A binder to this PAS domain-containing protein from Rhodospirillales faces a mixed chemical problem. The site sets leucines and prolines among acidic and basic side chains, so an antibody must cover nonpolar surface without stranding the neighboring charges away from water. All structures and effects on binding described here are computed estimates rather than measurements.

The target sequence is: MVVARKRPWGTGGDRQKQMCNGDDVLPRLQSPLHLEAYKYWRSKKSGDLLPGRDAIDPLELPSVLPWLNLVDVVRDGKKYRFRHRLIGTGIVERFGRDATGAWFEDIYDPAVTDAQVKSLMALVESRQAELALTPMPIAEKNFMTYQRLAMPLASDGITVDMIMIVIDFDEQRMT

The starting antibody Fv is: VH: QVQLKQSGPGLVQPGGSLSITCTVSGFSLEEYNFHWVRQSPGKGLEWLGVISDKGKIRYNTPFTSRLSINKDNSKSQVFFKMNSLQSNDTAIYYCARTAHDLSLLIAYWGQGTLVTVSA VL: DIQMTQSPVILSVSPGERVSFSCRASQSVSMSLHWYQQRTNGSPRLLIKYISRSASGIPSRFSGSGSGTDFTLSINSVESEDIADYYCQQIFTLPFTFGAGTKLELK

Modelled complex:
Amino acid sequence: MVVARKRPWGTGGDRQKQMCNGDDVLPRLQSPLHLEAYKYWRSKKSGDLLPGRDAIDPLELPSVLPWLNLVDVVRDGKKYRFRHRLIGTGIVERFGRDATGAWFEDIYDPAVTDAQVKSLMALVESRQAELALTPMPIAEKNFMTYQRLAMPLASDGITVDMIMIVIDFDEQRMT
Amino acid sequence: QVQLKQSGPGLVQPGGSLSITCTVSGFSLEEYNFHWVRQSPGKGLEWLGVISDKGKIRYNTPFTSRLSINKDNSKSQVFFKMNSLQSNDTAIYYCARTAHDLSLLIAYWGQGTLVTVSA
Amino acid sequence: DIQMTQSPVILSVSPGERVSFSCRASQSVSMSLHWYQQRTNGSPRLLIKYISRSASGIPSRFSGSGSGTDFTLSINSVESEDIADYYCQQIFTLPFTFGAGTKLELK
Repeated sequence: MVVARKRPWGTGGDRQKQMCNGDDVLPRLQSPLHLEAYKYWRSKKSGDLLPGRDAIDPLELPSVLPWLNLVDVVRDGKKYRFRHRLIGTGIVERFGRDATGAWFEDIYDPAVTDAQVKSLMALVESRQAELALTPMPIAEKNFMTYQRLAMPLASDGITVDMIMIVIDFDEQRMT
Repeated sequence: QVQLKQSGPGLVQPGGSLSITCTVSGFSLEEYNFHWVRQSPGKGLEWLGVISDKGKIRYNTPFTSRLSINKDNSKSQVFFKMNSLQSNDTAIYYCARTAHDLSLLIAYWGQGTLVTVSA
Repeated sequence: DIQMTQSPVILSVSPGERVSFSCRASQSVSMSLHWYQQRTNGSPRLLIKYISRSASGIPSRFSGSGSGTDFTLSINSVESEDIADYYCQQIFTLPFTFGAGTKLELK
């Protein structure tokens, strides 16, 4: 049944811009939600070893969970693939669509997929947290941006296998 | 099919102990968090505690000294034990499962276990 | 602790009428506000999650709205199967807390 075309989910993601990474992230966080999440993630590191998903306790982050997005990092030969493992219900409400379980290439236009893969590969290889400006993925609001905080996770402490993303929509602004 | 089956009702003397077993089916216990909630006449629903998918536990503060929550992943069972019961602990006790491993939203409830503390 | 206050205690309505349930939090709970339905002799059932999202299998006549501290559950045309107690819950901060409930009955 082809009655009306669905809008692509996550439109405008190919226009996101990194604000900072690594040690520059903390001093640039303006969101109390981001501050809570970042400090929590940092507290779970052991020296230079990244925390794995097993170190993330939902009971310690109840206010953050609705705004939490998890992305699986899967190595397919020499390529990376990314999948939405979990999209918090608050994010789903604001984006209007739940893509939990979907691979990026299955739900984004190819140009958006390529840009997302390139951006997340850089995070994976640096093993550093990142703050970025990201357009709203809703066509009627994609002139607005929000700040996205991304924090790598590694079950072995070294090889990034998941990315923890926290979005605070109260930091939206016009572009 | 998601099912949470609780052990049957109990009659407890003042000062006694309560144990409830919640046996689950249709899913892996390791992928969800579990709450315990009780309901007394006139007081409504009262959150008692939660055990995470990784076995971490939080209790509501008034119950911390007398409440123990645990689980056995291999048996698909979540356990609830409360000591030093008094008449105001008479209630229906529920186990409840969350929507997923990083959710604290209760999505499924057991059938409840009526516990009566007689004077 | 965050106190959740529901009003009224009882709502008496005729079938087909619109009804609204009020829930107020003693401080902001952001979006972490949920509604449960409990029929006589039944367990609670998740009805509305995160203020306004229907749970799986919930009839479209149920809707939720609100923000921060003030929340509303609505049934746009009450049916006899809707006779139940309705509870709100916050999961914004520990300890998680429920309202005292609102009973819906038919005239």

Numbering is sequential along each chain. Binder residues carry the prefix VH or VL, and unprefixed residues belong to the target.

## Mutant 1

VL L94F is predicted to help binding. In CDR-L3, VL Leu94 only grazes Leu59, whereas phenylalanine rests against both Leu59 and Pro62, its broad ring presumably covering more of this nonpolar patch. VH Lys56 also gains a salt bridge to Glu60, while VH Arg58 draws back from Leu59. The mutant becomes the current lead.

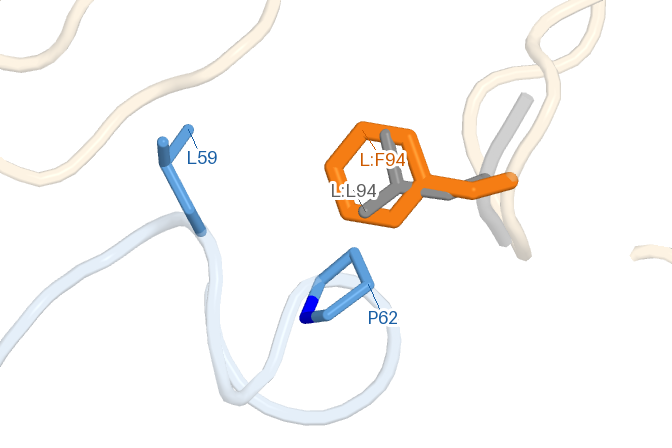
VL L94F beside Leu59 and Pro62, with the old side chain gray, the new one orange and target residues blue. The close-ups each come from a single predicted structure, whose polar contacts are dashed; the discussion ignores those that don't recur across predictions.

## Mutant 2

According to the prediction, VH D53Y + L102A makes the binder worse at holding the target. VH Tyr53 trades a salt bridge with Arg53 for hydrogen bonds to Arg53 and the Ile56 backbone, plus contact with Pro58. In CDR-H3, VH Leu102 fills a patch that includes Pro58, Leu68, Leu70 and Leu86, which alanine scarcely reaches. Lost nonpolar burial is a plausible cause, though the substitutions are not separated.

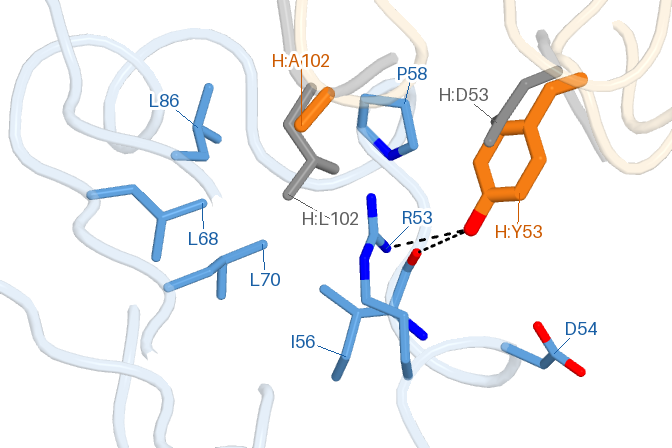
VH D53Y + L102A with Arg53, Ile56, Pro58, Leu68, Leu70 and Leu86.

## Mutant 3

With VH S103R + VL R53I, the modelled binder falls far short of the current lead. VH Ser103 merely brushes Leu65; arginine reaches Leu86, the Ile87 backbone and Asp98, with which it forms a salt bridge. VL Ile53 keeps its predecessor's contact with Glu93 but loses Val92. The new contacts do not explain the decline, although removing a positive charge beside Glu93 may contribute.

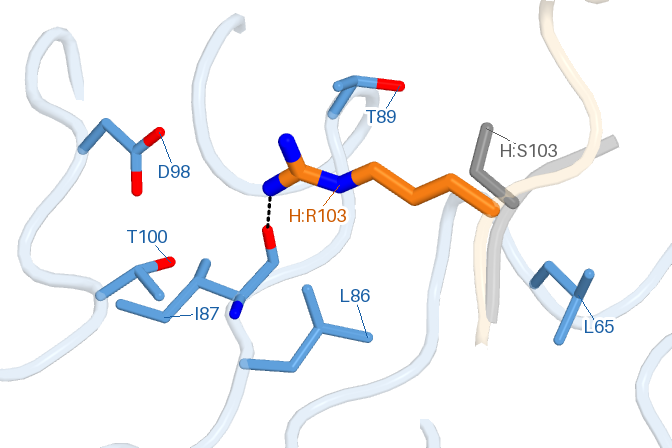
VH S103R with Leu65, Leu86, Ile87 and Asp98.

## Mutant 4

VH R58L + L104T leaves the predicted hold on the target much looser. Before the change, VH Arg58 hardly meets Leu59, while VH Leu104 lies against Pro58, Leu59, Pro62 and Leu65. The mutant cannot be placed reliably, so its contacts are unknown. A short, polar threonine probably suits that nonpolar surface poorly.

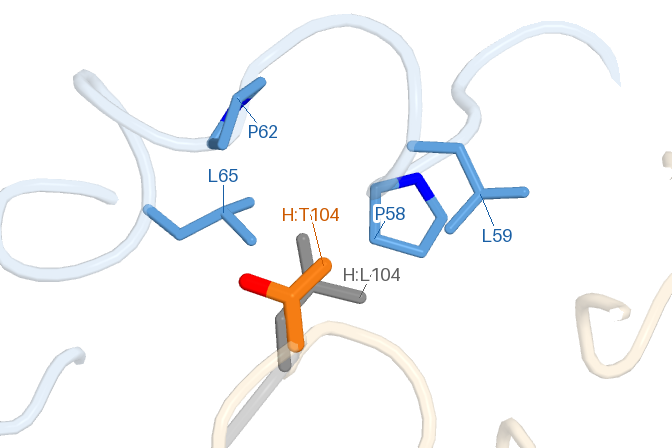
VH L104T with Pro58, Leu59, Pro62 and Leu65.

## Mutant 5

After VH H100I + VL S52V, the binder is expected to lose affinity. VH Ile100 contacts Leu86 just as histidine does. In CDR-L2, however, valine lacks the hydroxyl through which VL Ser52 hydrogen-bonds to Glu93, and this is the more visible possible cost.

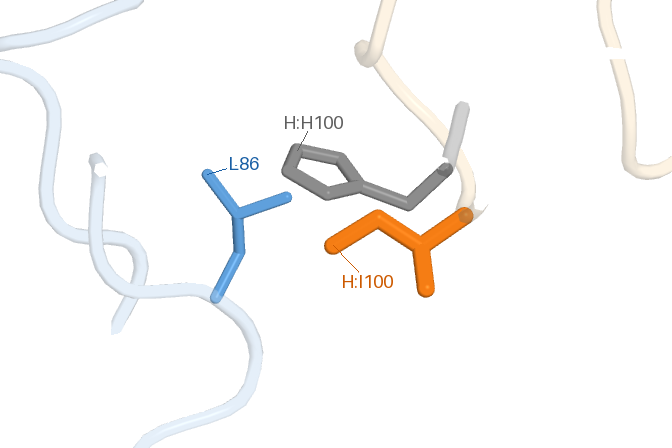
VH H100I beside Leu86.

## Mutant 6

VH L104F + VL M31H is predicted to hurt binding severely. It replaces both the leucine spanning Pro58, Leu59, Pro62 and Leu65 and the methionine resting on Trp67, and no dependable binding arrangement emerges. Rigid rings may fit badly where more flexible side chains sit, but either substitution could be responsible.

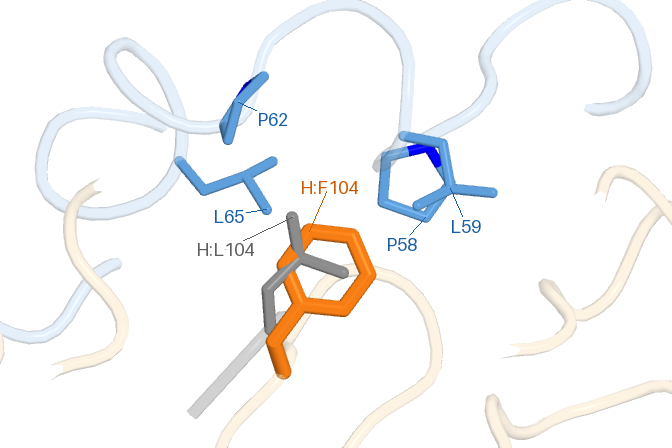
VH L104F with Pro58, Leu59, Pro62 and Leu65.

## Mutant 7

By the prediction, VH N33I makes the binder no better or worse at holding the target. In CDR-H1, isoleucine settles against Pro58, which asparagine only skims, but VH Leu104 loses Pro58 and Leu59. The gain and loss appear to cancel, and the substitution is not retained.

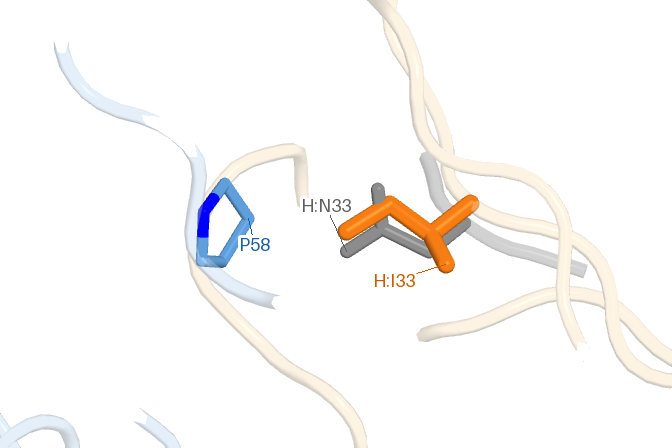
VH N33I beside Pro58.

## Mutant 8

In the computed comparison, VH S52E + VL I91E underperforms the current lead. VH Ser52 in CDR-H2 sits against Leu59; glutamate adds Pro58 and a hydrogen bond to the Leu59 backbone, but brings its charge close to Asp57. VL Glu91, like isoleucine, makes only glancing contact. Repulsion from Asp57 and the lost salt bridge between VH Asp53 and Arg53 may outweigh the gains.

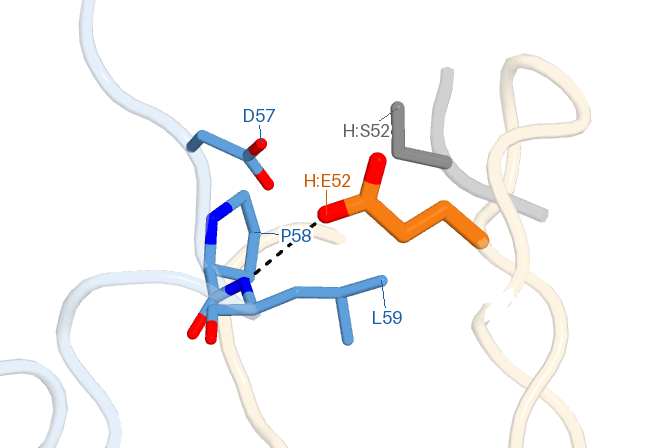
VH S52E with Asp57, Pro58 and Leu59.

## Mutant 9

VH K56P + VL F94V loosens the modelled hold considerably. Proline still touches Asp57 but cannot make the salt bridges that VH Lys56 forms with Asp57 and Glu60. Valine makes no consistent target contact, giving up the ring's grip on Leu59 and Pro62. Both losses probably matter.

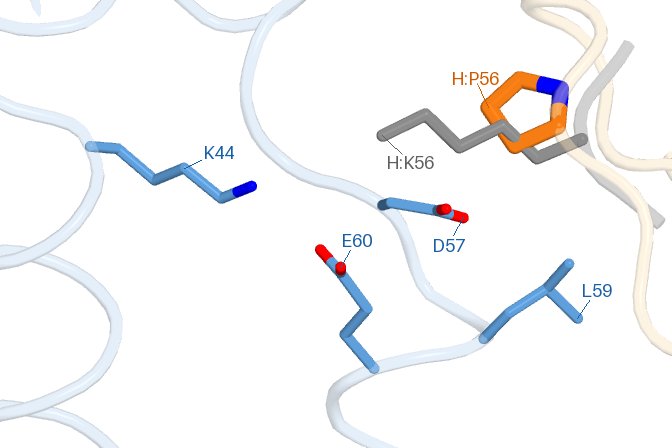
VH K56P with Lys44, Asp57, Leu59 and Glu60.

## Mutant 10

VL I91R brings a large loss in predicted affinity. Old and new side chains alike only brush Pro62, and the hydrogen bond from VL Ser52 to Glu93 disappears. Direct contacts explain little here; the isoleucine may instead support the binder's own loops.

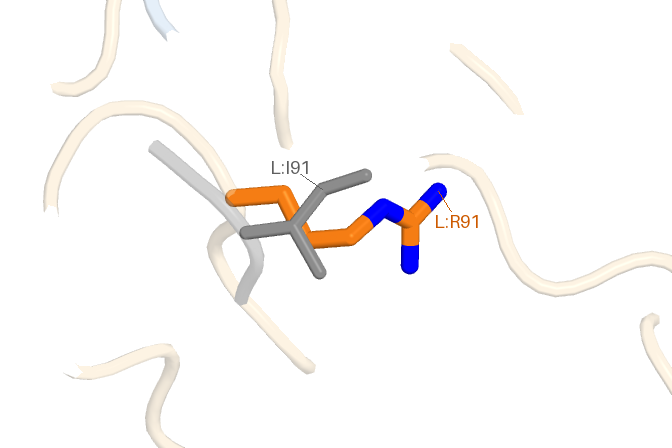
VL I91R, with no target residue close enough to be drawn.

## Mutant 11

VH S52Q + VL I91V is computed to hurt binding badly. Glutamine exchanges serine's contact with Leu59 for a hydrogen bond to Asp57, while valine remains marginal at Pro62. The salt bridges from VH Asp53 to Arg53 and VH Lys54 to Asp54 vanish, and VL Phe94 leaves Pro62. The longer side chain may displace CDR-H2 even without a repelling charge.

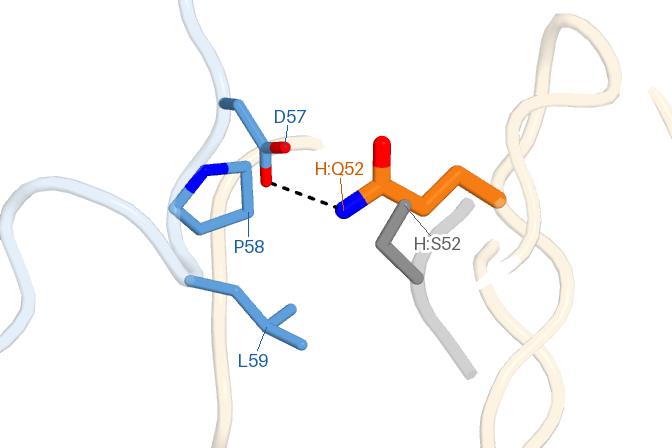
VH S52Q with Asp57, Pro58 and Leu59.

## Mutant 12

According to the prediction, VH D101E leaves the binder about as good at holding the target. Either acid forms salt bridges with Arg53 and Arg85, and glutamate adds only some packing against Arg53. The charge pairing is conserved, and the current lead stands.

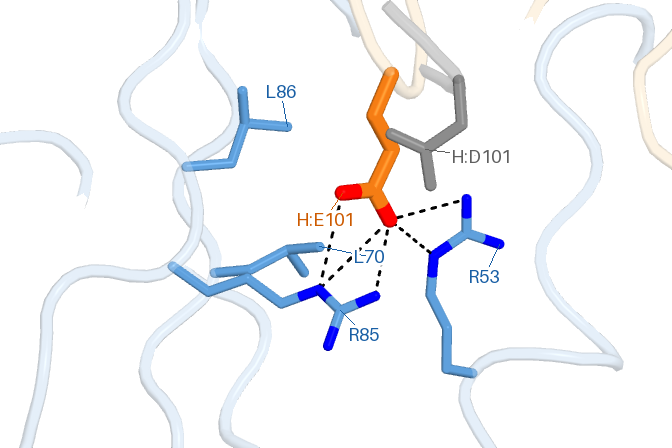
VH D101E with Arg53, Leu70, Arg85 and Leu86.

## Mutant 13

With VH S52L + S103T, the binder is predicted to perform far below the current lead. The original serines lie against Leu59 and near Leu65, respectively, and the mutant yields no trustworthy placement. Every enlargement of VH Ser52 has now accompanied a decline, suggesting limited room, although each comes with a second substitution.

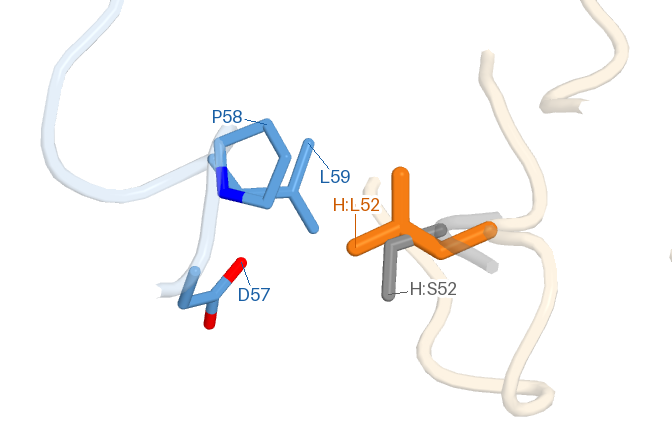
VH S52L with Asp57, Pro58 and Leu59.

## Mutant 14

VH N33F + L102W leaves the predicted hold tighter. VH Phe33 covers Pro58 and Leu59, where asparagine barely reaches Pro58. VH Trp102 retains Pro58, Leu68, Leu70 and Leu86 and adds Ile56, while giving up Arg53 and Leu65. VL Tyr50 gains a hydrogen bond to Thr89. Broader nonpolar burial apparently outweighs the lost salt bridges from VH Asp53 to Arg53 and VH Lys56 to Glu60. Neither ring can be credited alone, and both pass into the new lead.

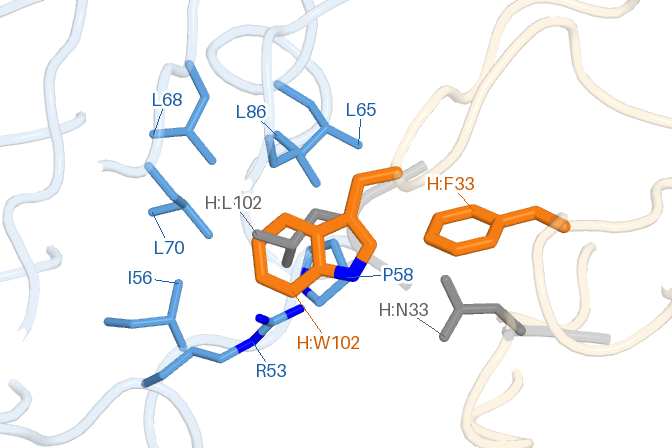
VH N33F + L102W with Ile56, Pro58, Leu68, Leu70 and Leu86.

## Mutant 15

After VH R58K + D101E, the binder is expected to gain affinity over the current lead. VH Lys58 is as remote from Leu59 as arginine. VH Asp101 now pairs only with Arg85, whereas the longer glutamate bridges Arg53 as well and touches Leu86. Extra reach may matter here because, unlike in mutant 12, aspartate misses Arg53, though the lysine could also contribute. Both substitutions are carried forward.

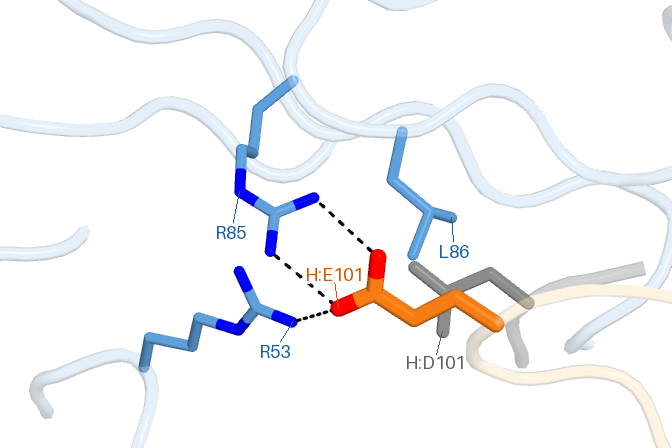
VH D101E with Arg53, Arg85 and Leu86.

## Mutant 16

VH E101V + W102F is predicted to hurt binding. Valine abandons the salt bridges to Arg53 and Arg85 and only grazes Ile87. Phenylalanine keeps Pro58, Leu68, Leu70 and Leu86 and gains Leu65, but loses Arg53 and Ile56. Leaving the arginines without this acidic partner seems the likelier cost, although the smaller ring may add to it.

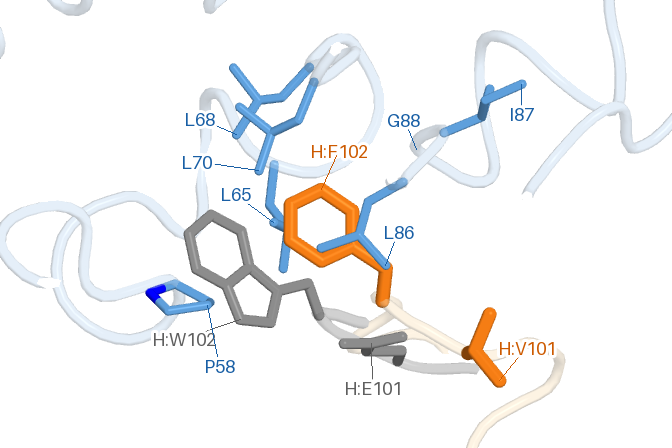
VH E101V + W102F with Pro58, Leu65, Leu68, Leu70, Leu86 and Ile87.

## Mutant 17

In the prediction, VL S32W makes the binder far worse at holding the target. VL Ser32 in CDR-L1 lies at the edge of Pro66, and with tryptophan no credible complex is obtained. The indole may simply be too large for the space.

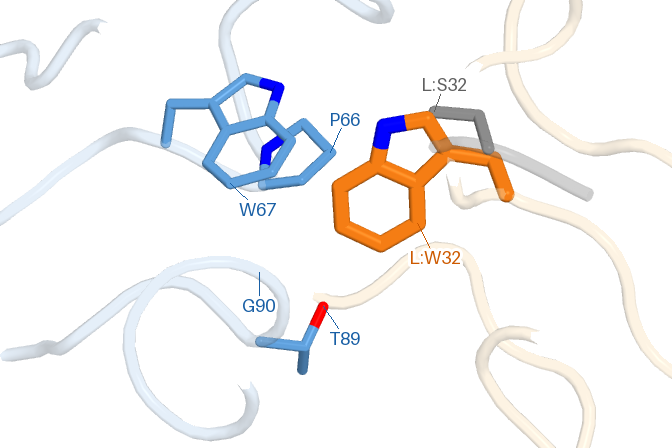
VL S32W with Pro66, Trp67, Thr89 and Gly90.

## The resulting design

Mutant 15 is the best design overall, combining VH N33F + R58K + D101E + L102W with VL L94F. Its interface is modelled with confidence, and its predicted binding is far better than that of the starting Fv.

Its sequence is: VH: QVQLKQSGPGLVQPGGSLSITCTVSGFSLEEYFFHWVRQSPGKGLEWLGVISDKGKIKYNTPFTSRLSINKDNSKSQVFFKMNSLQSNDTAIYYCARTAHEWSLLIAYWGQGTLVTVSA VL: DIQMTQSPVILSVSPGERVSFSCRASQSVSMSLHWYQQRTNGSPRLLIKYISRSASGIPSRFSGSGSGTDFTLSINSVESEDIADYYCQQIFTFPFTFGAGTKLELK

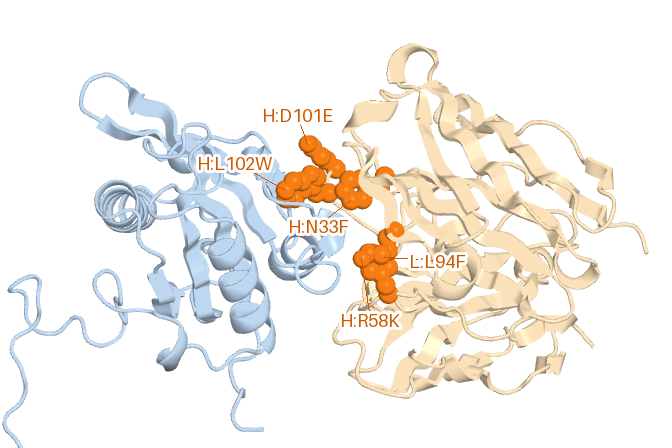
The final complex, with the target pale blue, the binder pale orange and side chains that differ from the start as orange spheres.

The predictions favor aromatic cover of the target's nonpolar surface: VH Trp102 over Ile56, Pro58, Leu68, Leu70 and Leu86, VH Phe33 over Pro58 and Leu59, and VL Phe94 at Pro62, with VH Leu104 kept against Pro62 and Leu65. Around this core they favor matched polar partners, namely an acid at VH 101 long enough to reach Arg53 and Arg85, VH Lys54 opposite Asp54, VL Lys49 opposite Glu93, and VL Tyr50 hydrogen-bonded to Thr89.

They disfavor tryptophan at VL 32 and arginine at VL 91. On the less certain evidence of paired substitutions, they also disfavor enlarging VH Ser52 or VH Ser103, replacing VH Leu104, shrinking VH 102 or VL 94, removing the charge at VH 101, and placing an acid beside Asp57.